Interviewer: What chemical problem does this site on a bacterial STAS/SEC14 domain-containing protein pose?

The target is: MEPVRFEKHKGRDILIVDVASGKDQAEGIAILERGEQVIKAQAPKSVLLVTNVGELRYDVNGVEAMKNYSNAITPYVRASTVLGVGGIKRVILRTITRLTGRNIMPFDDMERAKDWLAAQP

The starting 84-residue minibinder is: NRRRRQERYLHLLFLLYYFFGDLFARLPNAKNKKEILDAFRQLVKAIVKAEEESDDDDDDEISEDAVEEIKSKLRPLIRLIRRQ

The two are predicted to dock like this:
Amino acid sequence: MEPVRFEKHKGRDILIVDVASGKDQAEGIAILERGEQVIKAQAPKSVLLVTNVGELRYDVNGVEAMKNYSNAITPYVRASTVLGVGGIKRVILRTITRLTGRNIMPFDDMERAKDWLAAQP
Amino acid sequence: NRRRRQERYLHLLFLLYYFFGDLFARLPNAKNKKEILDAFRQLVKAIVKAEEESDDDDDDEISEDAVEEIKSKLRPLIRLIRRQ
Repeated sequence: MEPVRFEKHKGRDILIVDVASGKDQAEGIAILERGEQVIKAQAPKSVLLVTNVGELRYDVNGVEAMKNYSNAITPYVRASTVLGVGGIKRVILRTITRLTGRNIMPFDDMERAKDWLAAQP
Repeated sequence: NRRRRQERYLHLLFLLYYFFGDLFARLPNAKNKKEILDAFRQLVKAIVKAEEESDDDDDDEISEDAVEEIKSKLRPLIRLIRRQ
């Protein structure tokens, strides 16, 4: 399955950027860069996005790549999710979303992430 | 151990960068930058501590005390960011 792909879900096009499908950090960074290029080709504020970070280990280069990704995609994203987040991190990040009013949500399940995105205005 | 803690810390930093978004992009120009960074460090410490105390597994059973401690660090941070 392609790590960067559109999927139709409940009548909406959802872009999946599956960083976790990379076998190592270098492959994960390449997937992020591919995702960035696809997102930047879309209309402003149009993309319904899943970024699946999974269990991929990060060093400082990985964190920098994710920072660059986040900054570059922001003008194109209508709503976003991060998959691979569980436990207390998920509770905390949901709280951040509520307090900041940003249109981003953490999930640990792909179908629930896609359902949330399809329900966005 | 040290490697596991570093990986957890870096994963957390990534998630925070992603969820705070452009607020961190504006941080170099913030008048209250030092206060924001200090509040951010307190938040990170609280999260790391909570994760270490629940190290058995990463399931849905979350201590309400740990959540409230983390919220107590998060609210001041958000107020500081909004004031810039």

Designer: The binder has to cover a largely hydrophobic surface of helices, strands and loops while accommodating the charged groups around it. All structures and outcomes here are model predictions, and experiments might show something different.

Interviewer: Does R3Y/L15W/I62S leave binding better or worse than at the start?

Designer: Worse, by prediction. The binder's Leu15, in helix 1, originally meets target Val85 and Leu93, and its loop residue Ile62 covers target Ile88 and Val91. Crowding or lost hydrophobic cover could hurt, but there is no reliable structure to check.

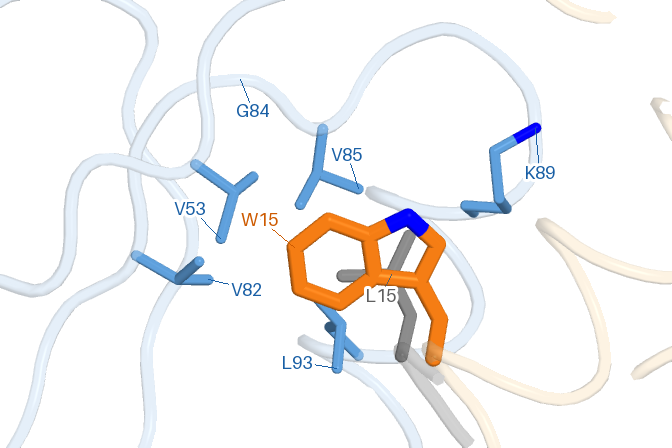
L15W, with the old side chain gray, the new one orange, and target residues including Val85, Lys89 and Leu93 blue. Only one of the repeated predictions is pictured each time, with dashes for its possible hydrogen bonds; the discussion ignores those that don't recur across predictions.

Interviewer: Does F14L, in helix 1, retain less affinity than the current lead?

Designer: No, predicted affinity is about the same. Leucine keeps target Met66 and trades Val53 for Tyr58, suggesting that a ring is optional here. The change isn't kept.

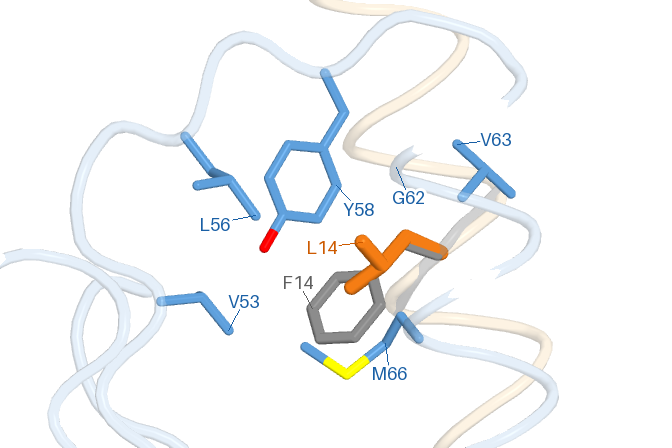
F14L beside target Val53, Tyr58 and Met66.

Interviewer: Is L10I/L74W worth synthesizing for tighter binding?

Designer: No, it is expected to bind worse. Binder Leu10 lies against target Tyr58, Asp59 and Val63, and binder Leu74, in helix 3, against target Thr95, Ile96 and Leu99. Tryptophan may be too bulky, though the variant's placement is uncertain.

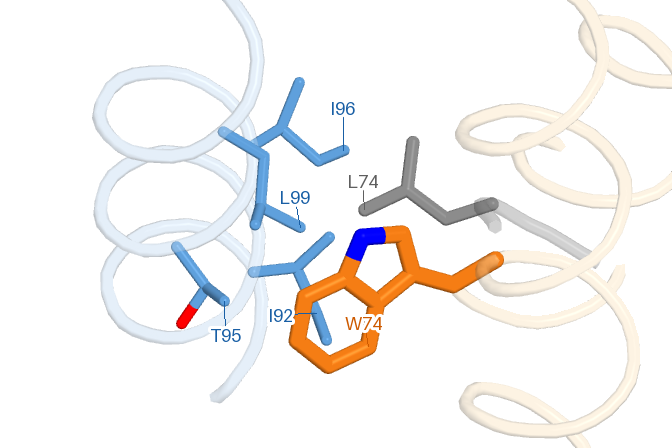
L74W beside target Thr95, Ile96 and Leu99.

Interviewer: Would Y18S/F20Q/A25L, all in helix 1, leave binding unaffected?

Designer: No, predicted binding drops sharply. The lead's Tyr18 nestles among target Tyr69, Val82 and Ile104 and hydrogen-bonds to Ser80, while its Phe20 touches target Ile96. No dependable structure emerges, but replacing both rings with polar groups plausibly sacrifices that packing.

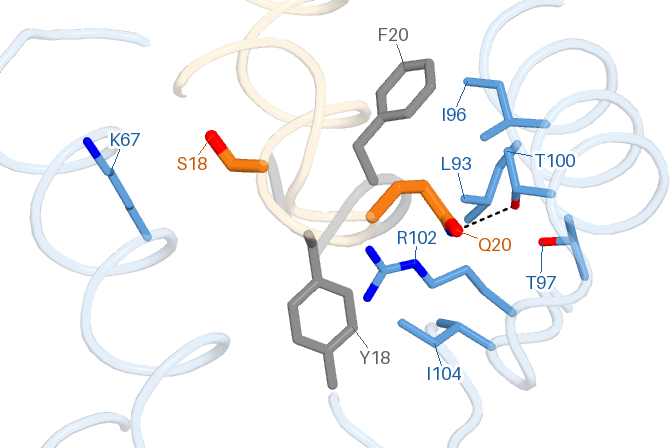
Y18S/F20Q with target Ile96, Arg102 and Ile104.

Interviewer: After I47L, in helix 2, does it bind more or less avidly?

Designer: Far less avidly, the prediction says. Binder Ile47 rests on target Ile92, and the leucine variant cannot be placed reliably. Branching may matter for fit or helix packing, but the contact doesn't explain so large a loss.

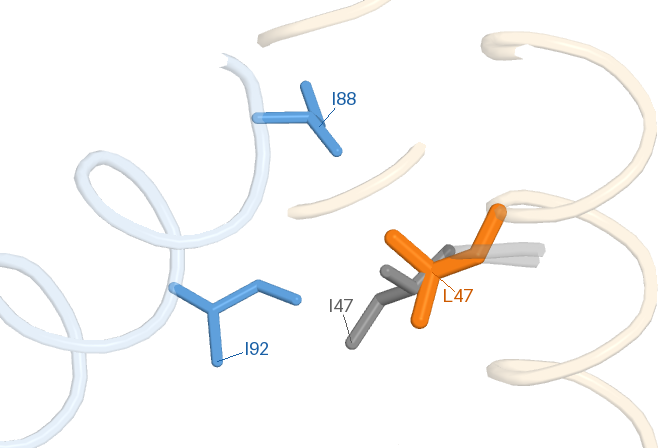
I47L beside target Ile88 and Ile92.

Interviewer: I'm considering ordering E51K/I78R. Better or worse?

Designer: Worse, as modelled. Binder Glu51, in helix 2, loses its salt bridge to target Lys89, and lysine puts like charges together. That may outweigh the hydrogen bond from the new Arg78, in helix 3, to target Leu99's backbone.

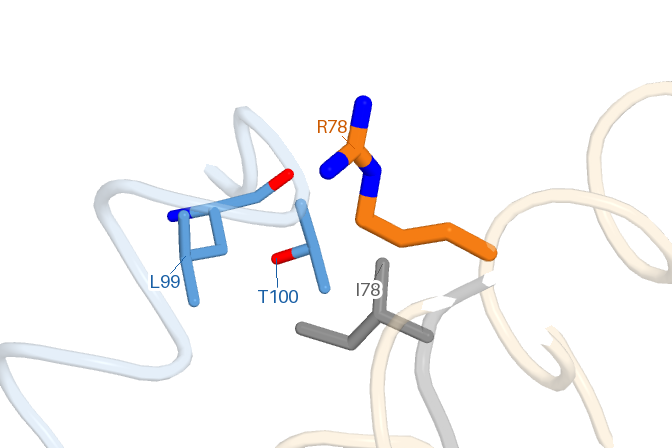
I78R beside target Leu99 and Thr100.

Interviewer: Tell me whether F19S, in helix 1, binds better or worse.

Designer: Worse, computationally. The ring reaches target Val82, Leu93, Ile104, Met105 and Pro106. Serine keeps the backbone hydrogen bond to target Arg102 but packs only against Ile96, probably leaving that hydrophobic pocket underfilled.

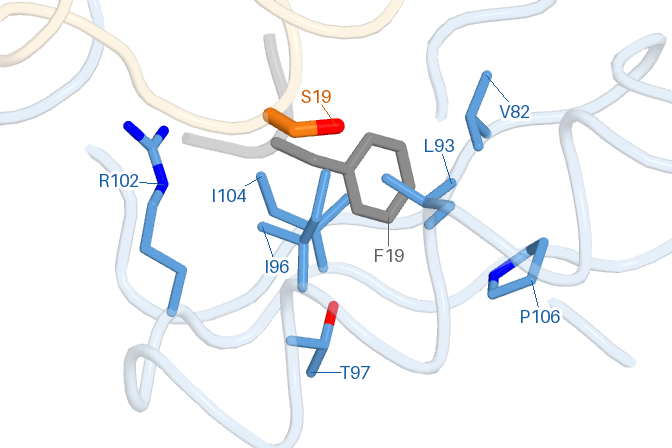
F19S with target Val82, Leu93, Ile96 and Ile104.

Interviewer: Does L10R/Y17E/E51W retain less affinity?

Designer: Yes, far less is predicted. Charges replace binder Leu10 and Tyr17, which both touch target Val63, and tryptophan cannot form the salt bridge to target Lys89. Any of these could contribute, and the new geometry is unresolved.

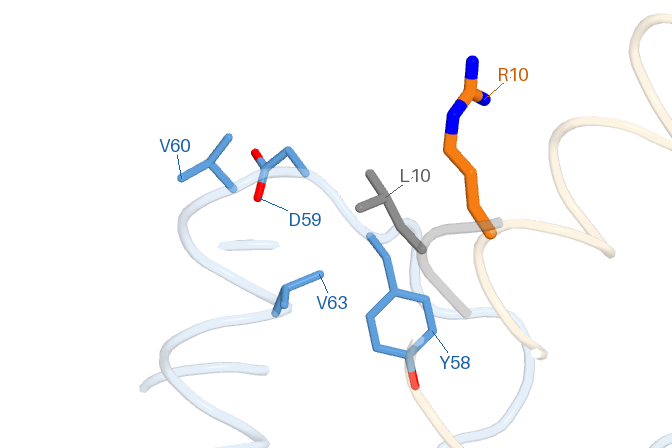
L10R beside target Tyr58, Asp59 and Val63.

Interviewer: Is Y18Q/I78L worth making for a tighter grip?

Designer: No, computed binding is weaker. The binder's Gln18 touches target Met66 and Val82 but lacks tyrosine's hydrogen bond to Ser80 and its packing with Tyr69 and Ile104. That seems the likelier cause, although the change at binder position 78 also swaps target Leu99 for Thr100.

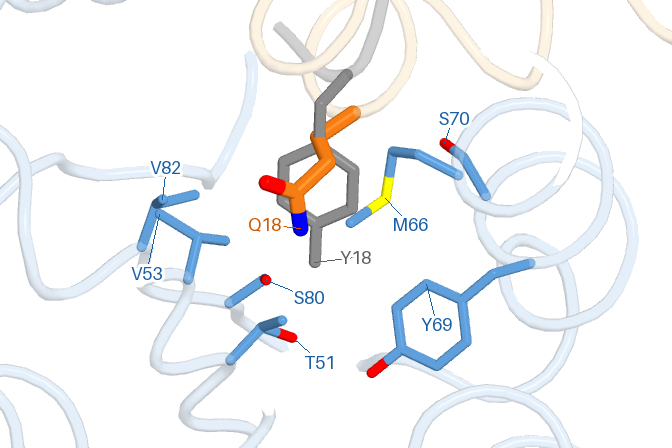
Y18Q with target Met66, Tyr69, Ser80 and Val82.

Interviewer: Is it true that L15F/L16V/Y18L makes no difference?

Designer: No, modelled binding falls, with no trustworthy arrangement to inspect. Leucine lacks binder Tyr18's ring and hydroxyl, and phenylalanine may crowd target Val85 and Leu93. Hydrophobicity alone appears insufficient along this stretch.

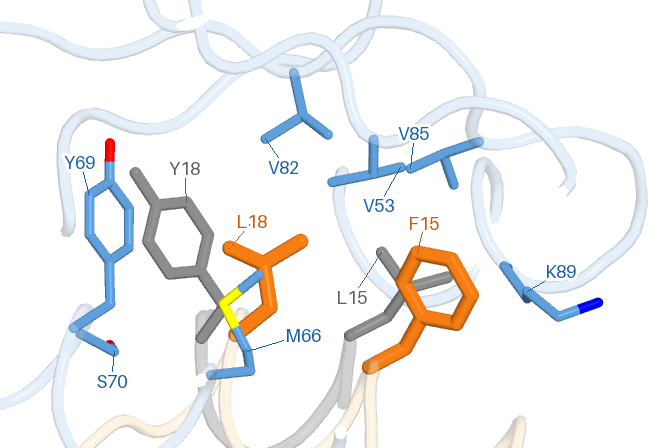
L15F/Y18L with target Tyr69, Val82 and Val85.

Interviewer: With F19L/D58G/I62V, is binding more or less avid?

Designer: Less avid, by prediction. Binder Leu19 keeps target Leu93 and Ile104 but misses Val82, Met105 and Pro106. In the binder's loop, Val62 retains only target Ile88, and position 58 makes no lasting contact either way. Smaller side chains seem to cover too little.

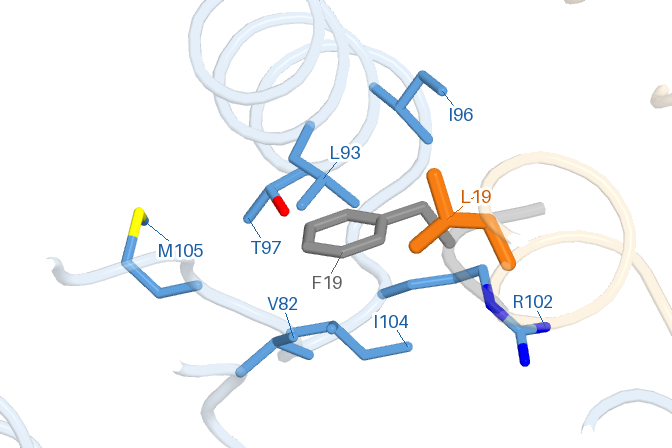
F19L with target Val82, Leu93, Ile104 and Met105.

Interviewer: Before I order L15M/I47K/E51R, how does it compare?

Designer: It is predicted to be much worse, so the starting design remains the current lead. The variant's position is unclear, but it plausibly puts positive charge against the target's hydrophobic Ile92 and its already positive Lys89.

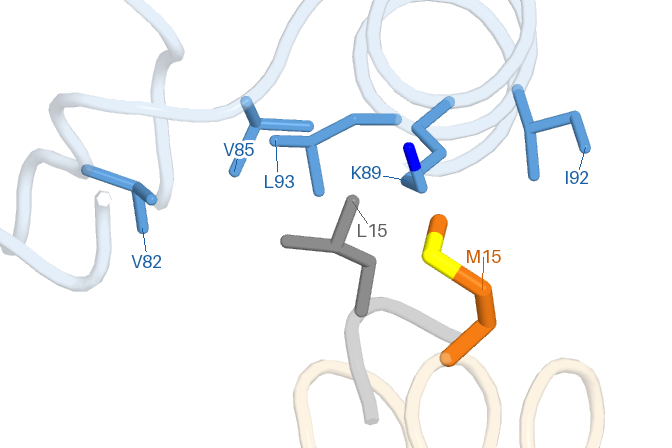
L15M beside target Val85, Lys89 and Leu93.

Interviewer: Does E7A/F19W leave binding better or worse?

Designer: Better, as predicted, and it becomes the current lead. Binder Trp19 keeps phenylalanine's contacts, adds target Ile96, and makes hydrogen bonds to Thr97 and the Leu93 backbone. Its larger ring and NH seem to suit a greasy pocket with polar partners. Binder Ala7, in helix 1, gives up a salt bridge to target Arg57, and neither change is tested alone.

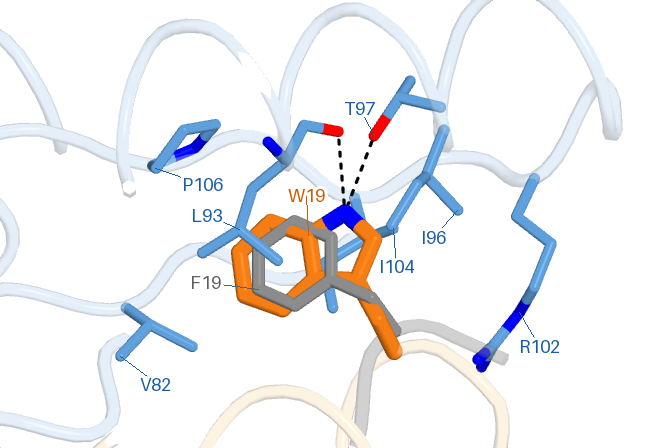
F19W with target Leu93, Ile96, Thr97 and Ile104.

Interviewer: Does adding L74V leave less affinity than this new lead has?

Designer: No, it is expected to hold more, and the change is kept. Valine retains target Leu99 and releases Ile96. Elsewhere, binder Tyr18 and Gly21 gain hydrogen bonds to target Thr51 and Ser70, respectively, while binder Arg82 loses its bond to target Leu99. Perhaps the smaller residue lets helix 1 settle differently.

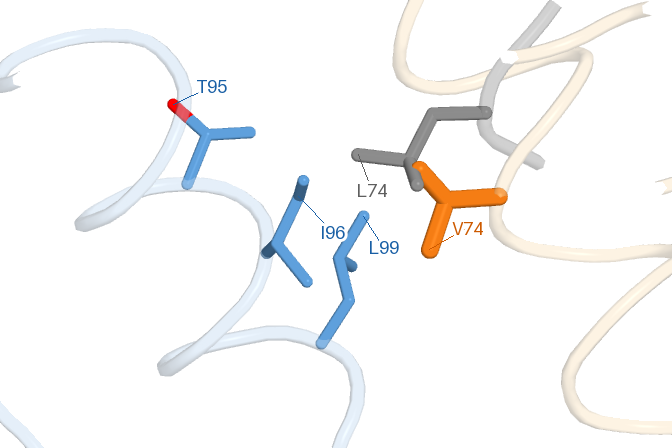
L74V beside target Thr95, Ile96 and Leu99.

Interviewer: Is Y17F/I62R/I78K worth synthesizing?

Designer: No, predicted binding is far worse. Binder Phe17 preserves tyrosine's contacts, and binder Lys78 adds a hydrogen bond to target Leu99's backbone. The binder's Arg62, however, abandons isoleucine's packing with target Ile88, Val91 and Ile92, making it the main suspect.

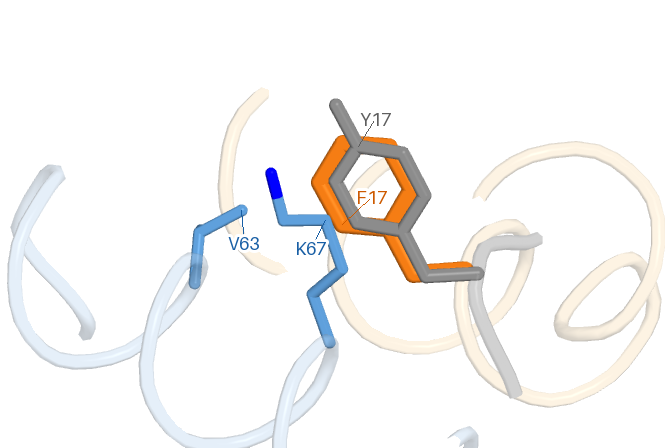
Y17F beside target Val63 and Lys67.

Interviewer: Would D22P/L23Y/V67M leave binding unaffected?

Designer: No, computed binding rises, and these changes carry forward. In binder helix 1, Pro22 keeps aspartate's contact with target Thr74 and adds Ser70 and Asn71, while the new Tyr23 only grazes target Arg102. In helix 3, Met67 reaches target Val91, Ile92 and Thr95, where the lead's valine has no stable contact. The added packing probably helps, though the credit can't be divided.

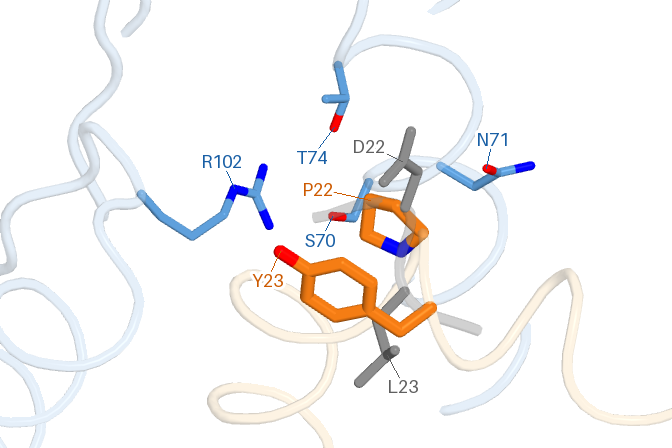
D22P/L23Y with target Ser70, Asn71, Thr74 and Arg102.

Interviewer: Which design is best overall?

Designer: The one carrying E7A/F19W/D22P/L23Y/V67M/L74V, which has a confidently modelled interface and is predicted to bind far better than the start.

Its sequence is: NRRRRQARYLHLLFLLYYWFGPYFARLPNAKNKKEILDAFRQLVKAIVKAEEESDDDDDDEISEDAMEEIKSKVRPLIRLIRRQ

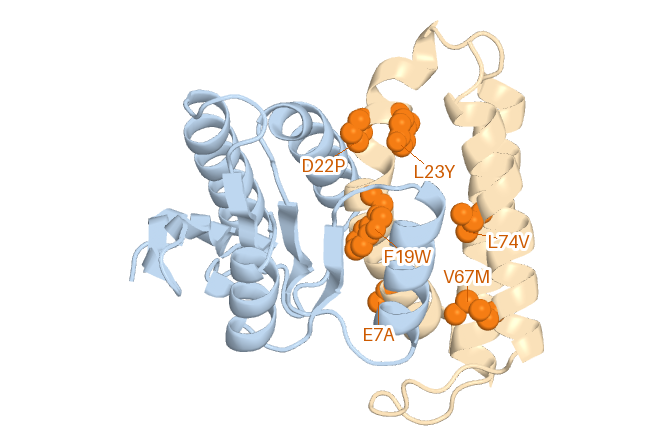
The final complex, with the target pale blue, the binder pale orange, and side chains that differ from the start as orange spheres.

Interviewer: So what does this target want from a binder?

Designer: The predictions favor aromatic anchors on helix 1 that also hydrogen-bond: Tyr18 toward target Ser80, and Trp19 toward target Thr97. Nearby, binder position 14 accepts phenylalanine or leucine, and no variant replacing Leu15 improves on it.

Over the target helix running through Ile88, Ile92 and Leu99, they favor well-fitted hydrophobic side chains: isoleucine at binder positions 47 and 62, a compact valine at 74, and possibly methionine at 67. The binder's Glu51 supplies a negative partner for target Lys89.

They argue against shrinking the anchors, putting charges on hydrophobic contacts such as binder position 62, or reversing the charge at 51. Even a swap between isomers needs care, since leucine at 47 is enough for a large predicted loss.